User: The target is an intracellular sulfur oxidation DsrE/DsrF family protein from Pseudomonadota.

Target sequence: MSENAVMRVVLHAPTPDALLRARNNAANLLREAPKAQIKIVVNAQAVVAALDSPHETLDAATWLCPNTLQRANRQTRDPLQVLPHGAILELAQLQQEGWLYVRA

Starting nanobody: QVQLVESGGGMVQPGGSLRLSCAASGFTSGIYLDSWVRRAPGKGPEWVSYINNVDDTTIYADSVKGRFTISRDNAKNTLYLQMNSLKPEDTALYYCAREVWTPSGTQEYWGQGTQVTVSS

This is the structural model for those sequences.
């Protein structure tokens, strides 16, 4: 494997169960492809689940939909990231940039 | 300031053992891929081992499997490389490295290296 061919995967989690699966999928992927880059993009009901259930390492790669944060009247917390636009636009843009999409 | 500092190198006879340490400081929480990389005289860098901090999965180069063990002590923020059954071809400058995930990509940090010399 060339160091120049970095795999980039975005895991989409729209439900609390999908968030749990995305976290497991990320760990499994990093076990088998240690240089892979991961983003977990969370929208809908999974936003509150991410806020309420911290993950020690993967929160730093977890991005919340701002529309859902506003609707839930919740503030983000470190190290969770907030997307600059809605989750669906972000997922589309990441795929245009060469990220591989996986619905968790 | 983030910093990685290696120690534990030295001279040892073939068949001997050494344990290298890499003290990490100044890093925030996140996804890390930690590694040992070595440079033998006149050669380019050769990765030796990786360990991630998500589930502590370890990976080894074929040349060191069964002889070297990478580990981490999170309480001490220290990465280790236990090297057993050392051979003259293991002689190299050993570096620890950390790849850190950031929102804009990965950042790579290196220590200064610690010398391991295996000779009669």
């Amino acid at each position: 494997m060339s160091e120049n061919a970095v795999m980039r995967v975005v895991l989409h989690a729209p439900t609390p169960d999908a968030l749990l699966r995305a976290r497991n999928n990320a760990a499994n992927l990093l076990r088998e492809a240690p240089k892979a880059q991961i983003k977990i993009v969370v929208n809908a009901q999974a936003v509150v689940a991410a806020l309420d259930s911290p993950h020690e390492t993967l929160d730093a790669a977890t991005w919340l939909c701002p529309n859902t944060l506003q609707r839930a009247n919740r503030q983000t917390r470190d190290p969770l990231q907030v997307l600059p636009h809605g989750a669906i636009l972000e997922l589309a843009q990441l795929q245009q940039e060469g990220w591989l999409y996986v619905r968790a | 300031q983030v910093q990685l500092v290696e120690s534990g190198g030295g001279m040892v006879q073939p068949g001997g053992s050494l344990r290298l340490s890499c003290a990490a400081s100044g890093f925030t929480s996140g996804i890390y891929l930690d590694s040992w990389v070595r440079r033998a005289p006149g050669k380019g860098p050769e990765w030796v081992s990786y360990i991630n901090n998500v589930d502590d999965t370890t990976i080894y180069a074929d040349s060191v499997k069964g002889r070297f063990t990478i580990s981490r002590d999170n309480a001490k923020n220290t990465l280790y490389l236990q090297m057993n059954s050392l051979k003259p071809e293991d002689t190299a400058l050993y570096y620890c490295a950390r790849e850190v995930w950031t929102p804009s990509g990965t950042q790579e940090y290196w220590g200064q290296g610690t010398q391991v010399t295996v000779s009669s």

Every structure and binding effect discussed here is predicted by computation, not measured.

With residues numbered sequentially along each chain, how does a candidate with the binder substitutions L33V, N52L and W101Q fare?

Advisor: It ranks higher and becomes the best design so far. Binder W101 lay against target A36, Q37 and I38, whereas Q101 hydrogen bonds to the backbone of A36 and I38. Binder N52 only grazed the target, but L52 packs against its L30, R31 and P34. The smaller V33 keeps target P34 and gives up K35. An amide suits exposed backbone and leucine suits a nonpolar patch, though neither can be credited alone.

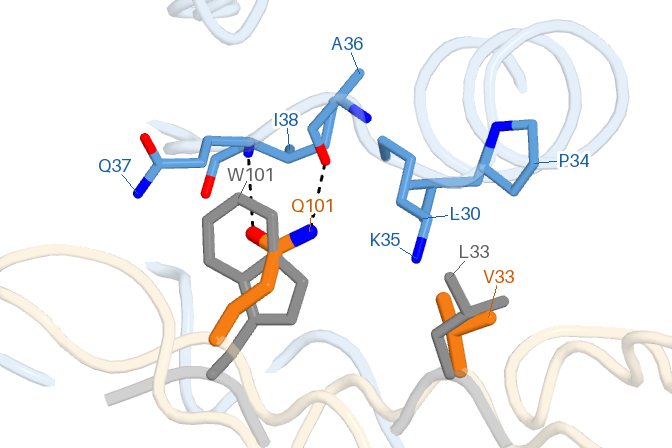
W101Q and L33V near target P34, A36 and I38, with old side chains gray, new ones orange and target residues blue. The close-ups each come from a single predicted structure, whose polar contacts are dashed; a bond that most other predictions lack is treated as absent in the text.

User: What about adding I31P, T57S and T106I?

Advisor: This candidate is expected to be a stronger binder, and all three carry forward. Binder P31 trades target L30 for T57 and A61 while keeping L58, so its compact ring may suit that helix. Binder S57 preserves the hydrogen bond to target R31, and I106 rests on target Q37, which threonine hardly reached. Binder Y50 also gains a hydrogen bond to the target's R31 backbone.

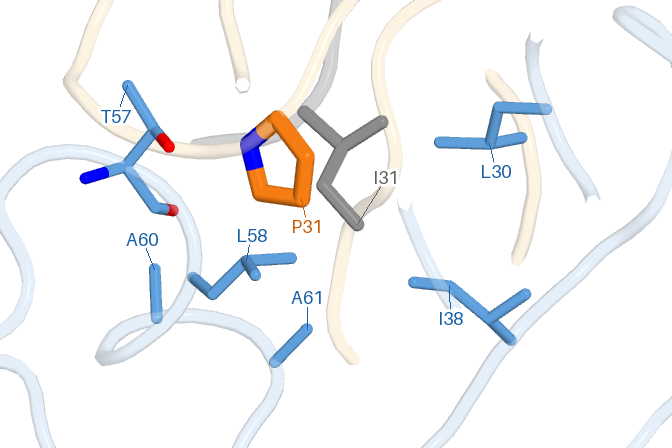
I31P beside target T57, L58 and A61.

User: How do V33I, Y50W and L52F do?

Advisor: They rank far lower than the best design so far. Binder I33 and F52 keep their partners, but W50 lacks tyrosine's hydroxyl and loses the backbone bond to target R31. Binder S57 loses its bond to R31 too. Three larger side chains may crowd this region.

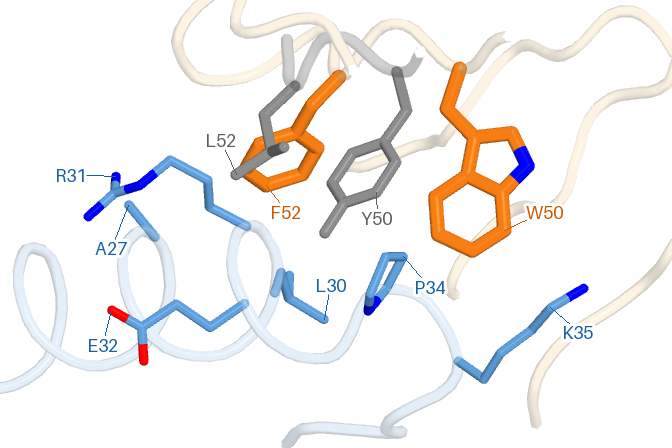
L52F and Y50W near target L30, R31 and P34.

User: And P31H, E99W and Q101F?

Advisor: By the model, this candidate is far less likely to bind. It has no reliable placement on the target, so its contacts are unknown. The new aromatic side chains cannot reproduce binder E99's salt bridge to target K35 or Q101's backbone bonds.

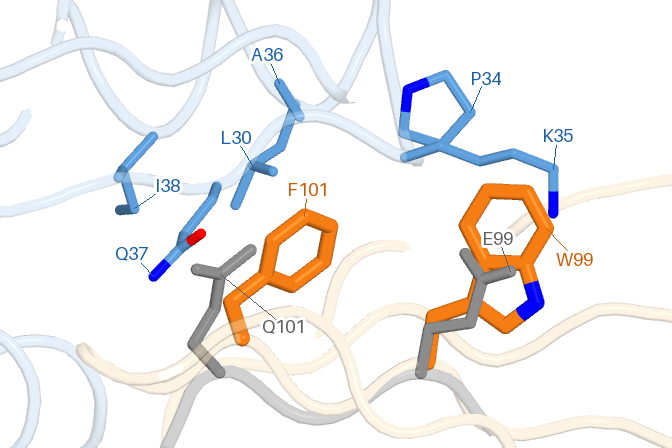
Q101F and E99W laid onto the earlier design's pose, near target K35, A36 and I38.

User: What happens with S29G, L52I and I59P?

Advisor: The result is far inferior by the score. Binder I52 loses leucine's contact with target A27, and P59 no longer holds target R31, while G29 stays peripheral. Isoleucine's branching may fit poorly, or proline may distort the binder's backbone.

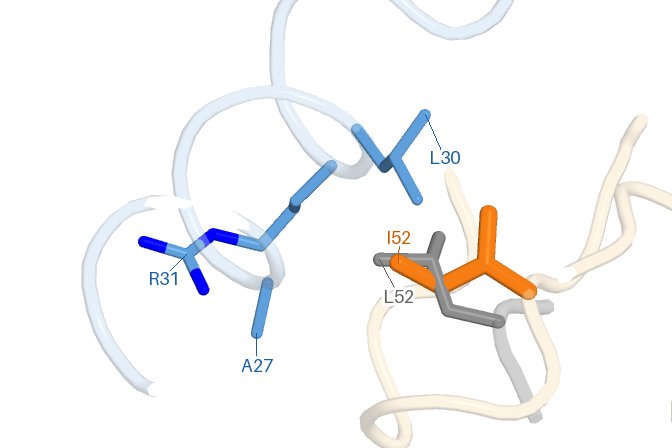
L52I beside target A27, L30 and R31.

User: What of G30M, L52I and Q101I?

Advisor: A much weaker binder is expected, and no dependable complex emerges. Isoleucine cannot make binder Q101's side-chain bonds to target A36 and I38, and methionine adds bulk where glycine skimmed target T57 and A60. Any of the three could contribute.

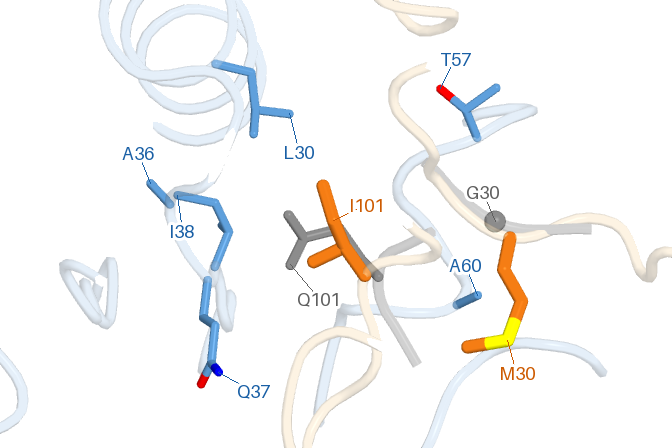
Q101I and G30M with target A36, I38, T57 and A60.

User: Suppose the substitutions are V33I, D55E and Q101Y?

Advisor: That candidate ranks far lower, with its position on the target uncertain. Binder D55 formed a salt bridge with target R31, and glutamate keeps the charge but changes the reach. Tyrosine removes binder Q101's amide, a plausible but unisolated cause.

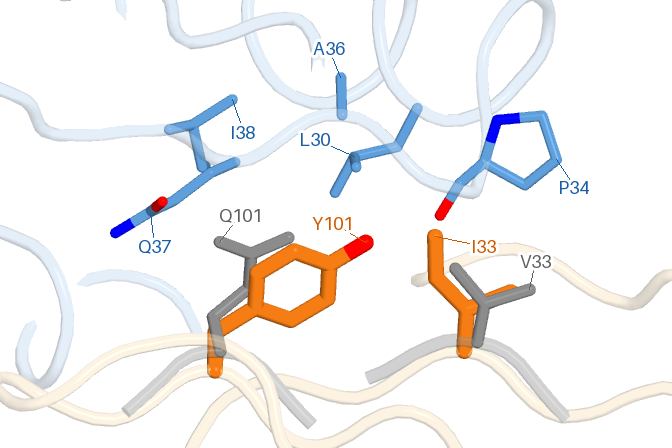
Q101Y and V33I laid onto the earlier design's pose, near target P34, A36 and I38.

User: What does E99S do alone?

Advisor: It makes the design more likely to bind, by the model, and is kept. Binder E99 had a salt bridge with target K35, while S99 makes no lasting contact, so the contacts do not explain the gain. Perhaps stripping water from the glutamate costs more than the pairing repays.

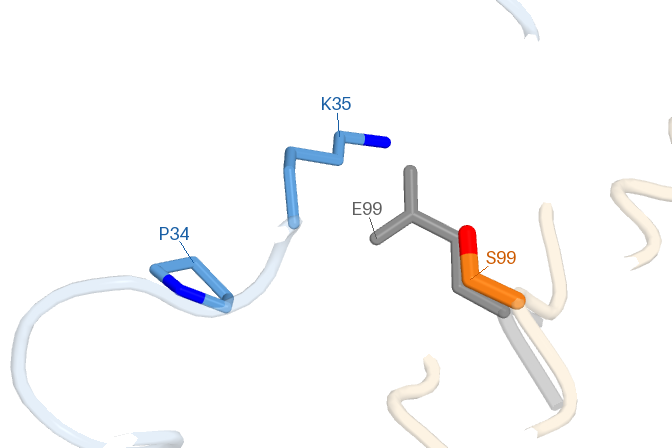
E99S near target P34 and K35.

User: How about S29F, V54I and Q107E?

Advisor: This candidate is superior by the score and becomes the best design so far. Binder I54 covers target A27 and L58 as valine did, possibly filling the nonpolar space better, and binder L52 picks up contact with A27. Neither F29 nor E107 touches the target consistently, so the source of the gain is uncertain.

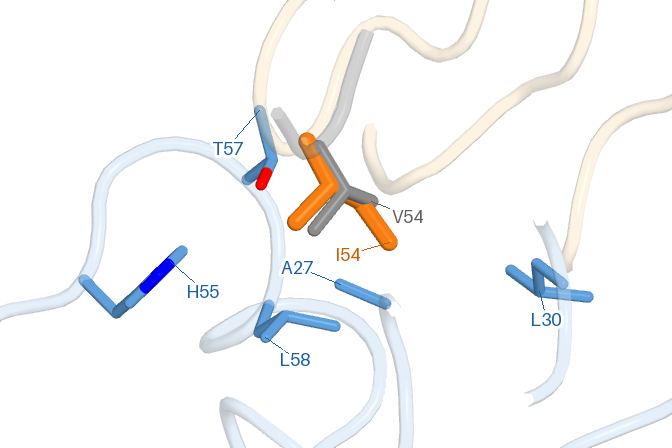
V54I beside target A27 and L58.

User: What follows from Y50L, S57Y and I106V?

Advisor: The design is expected to be a far weaker binder. Binder L50 still meets target P34, Y57 meets target R31 and V106 meets target Q37. However, the hydrogen bonds from binder positions 50 and 57 to R31 are gone, which suggests that packing cannot replace them.

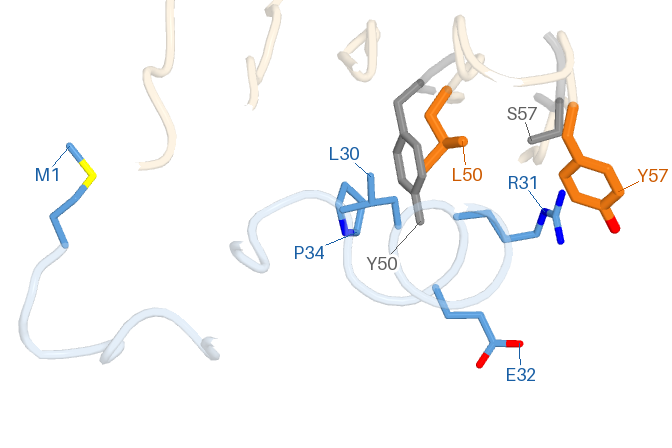
Y50L and S57Y near target R31 and P34.

User: And P31I, L52N and Q101W?

Advisor: These rank far lower. Restoring the three starting residues in this background leaves no trustworthy binding arrangement. It removes the proline on target T57, L58 and A61, the leucine on target A27, L30 and R31, and the backbone-bonding glutamine all at once.

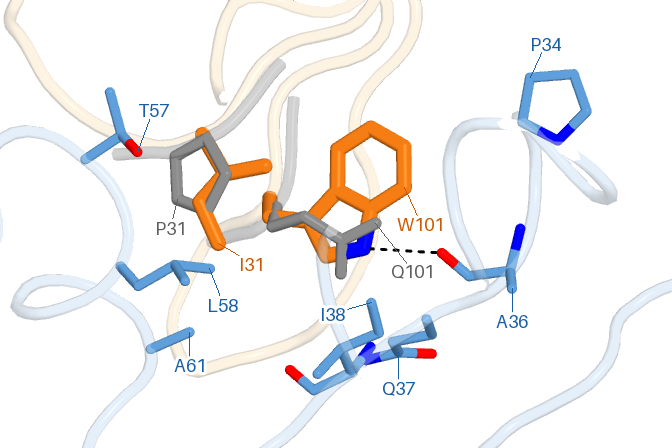
Q101W and P31I with target A36, I38, L58 and A61.

User: What does Y50K do by itself?

Advisor: It is far inferior by the score. Binder K50 still lies against target P34 but loses the bond to the R31 backbone, and it puts a positive charge near that arginine. This single substitution shows that the predictions strongly prefer tyrosine to lysine here, probably because the ring holds a hydroxyl in bonding position.

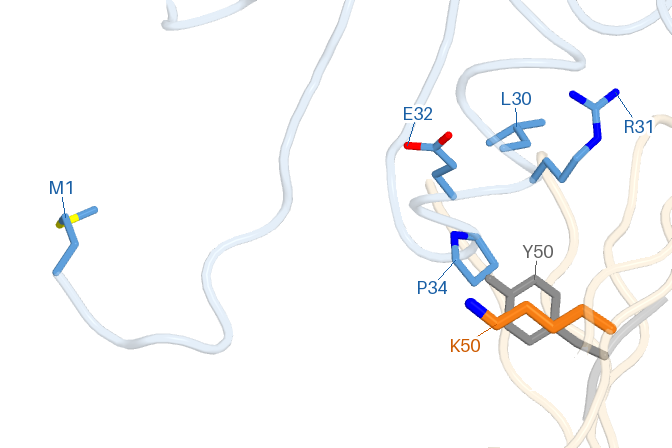
Y50K near target R31, E32 and P34.

User: How does a candidate with G30A, I54R and I59A compare?

Advisor: It is much less likely to bind, by the model, and cannot be placed with confidence. Arginine would bring a long, charged side chain to where binder I54 met the nonpolar target A27 and L58. Alanine may also be too short to replace binder I59 against target R31.

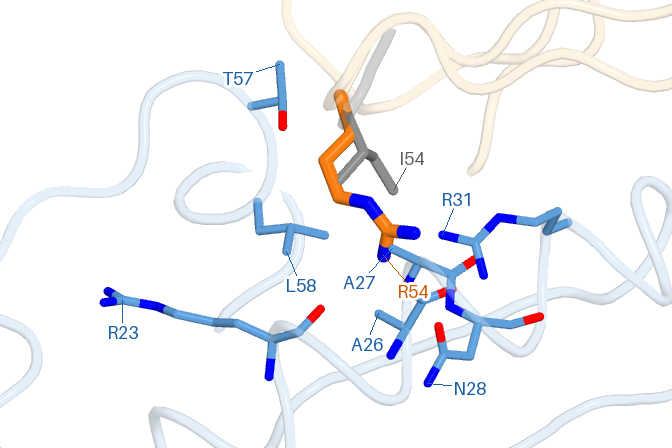
I54R laid onto the earlier design's pose, near target A27, R31 and L58.

User: What about P31L, L52F and I54L?

Advisor: They rank far lower, although all three still touch the target. Binder L31 gains target L30 and I38 but loses A61, F52 trades target A27 for P34, and L54 keeps its partners. Meanwhile binder Y50 and S57 lose their bonds to target R31, and binder V33 leaves target P34. The altered shapes may push these neighbors out of position.

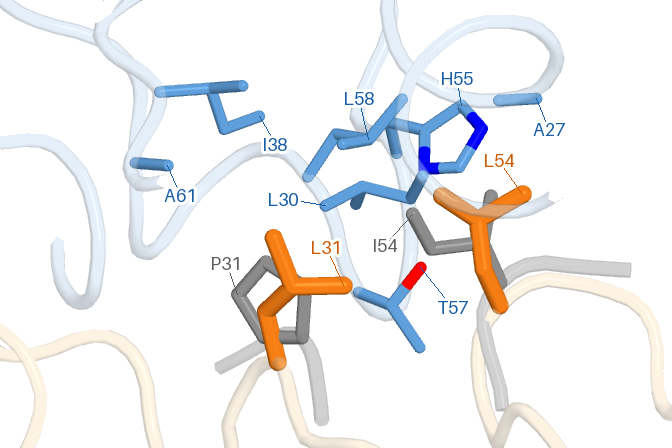
P31L and I54L with target A27, L30, L58 and A61.

User: And Y50I, I54H and P103I?

Advisor: A far weaker binder is expected, with no credible bound structure to inspect. The candidate lacks binder Y50's hydroxyl, has a more polar residue where I54 met target A27 and L58, and loses the proline that rested on target W63. Their effects cannot be separated.

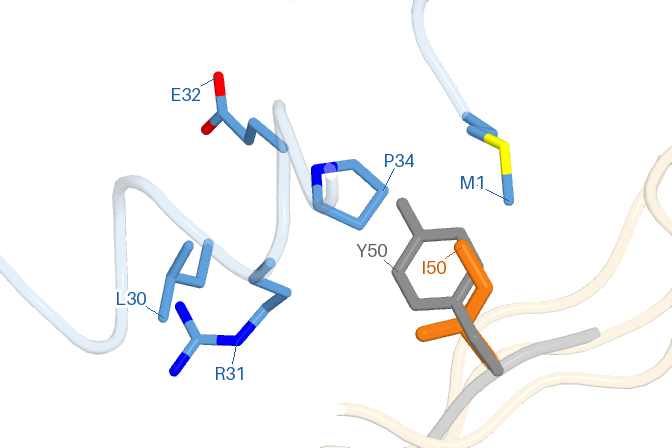
Y50I laid onto the earlier design's pose, near target R31 and P34.

User: What does P103F do alone?

Advisor: It ranks lower, so proline stays. Both side chains pack against target W63, so the contacts do not account for the drop. Proline may help by holding the binder's CDR3 loop in shape.

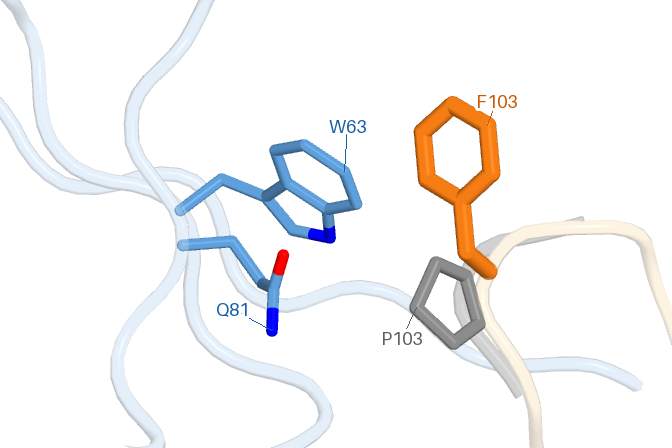
P103F near target W63 and Q81.

User: Which design is best overall?

Advisor: The one carrying S29F, I31P, L33V, N52L, V54I, T57S, E99S, W101Q, T106I and Q107E. It ranks far higher than the start, and its interface is predicted with confidence.

Final sequence: QVQLVESGGGMVQPGGSLRLSCAASGFTFGPYVDSWVRRAPGKGPEWVSYILNIDDSTIYADSVKGRFTISRDNAKNTLYLQMNSLKPEDTALYYCARSVQTPSGIEEYWGQGTQVTVSS

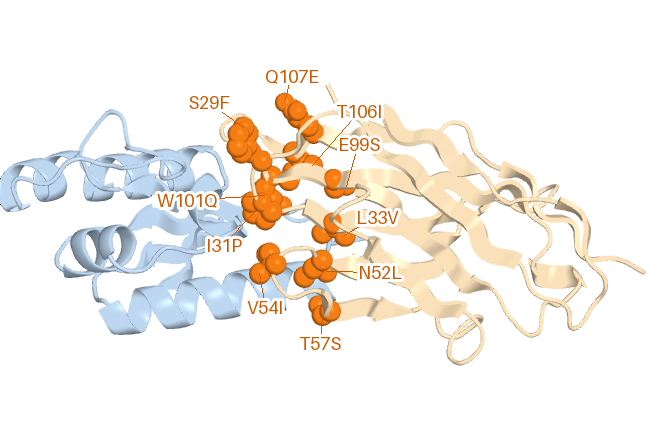
The whole final complex, with the target pale blue, the binder pale orange and side chains that differ from the start as orange spheres.

User: What does this target want from a binder?

Advisor: The predictions favor two polar anchors. One surrounds target R31: binder Y50 bonds to its backbone, D55 pairs with its charge, S57 adds a hydrogen bond and I59 packs alongside. The other is binder Q101, whose amide bonds to the backbone of target A36 and I38, with binder I106 against target Q37.

Around these, they favor modestly sized nonpolar side chains: binder P31 on target T57, L58 and A61, V33 on target P34, L52 on target A27, L30 and R31, I54 on target A27 and L58, and P103 on target W63. At binder position 99, serine is preferred to glutamate despite the lost salt bridge.

They disfavor replacing binder Y50 or Q101, swapping L52 for phenylalanine or isoleucine, putting a polar residue at 54, and exchanging the proline at 31 or 103. Only Y50K and P103F isolate such losses, so the other cautions are inferred from combined substitutions.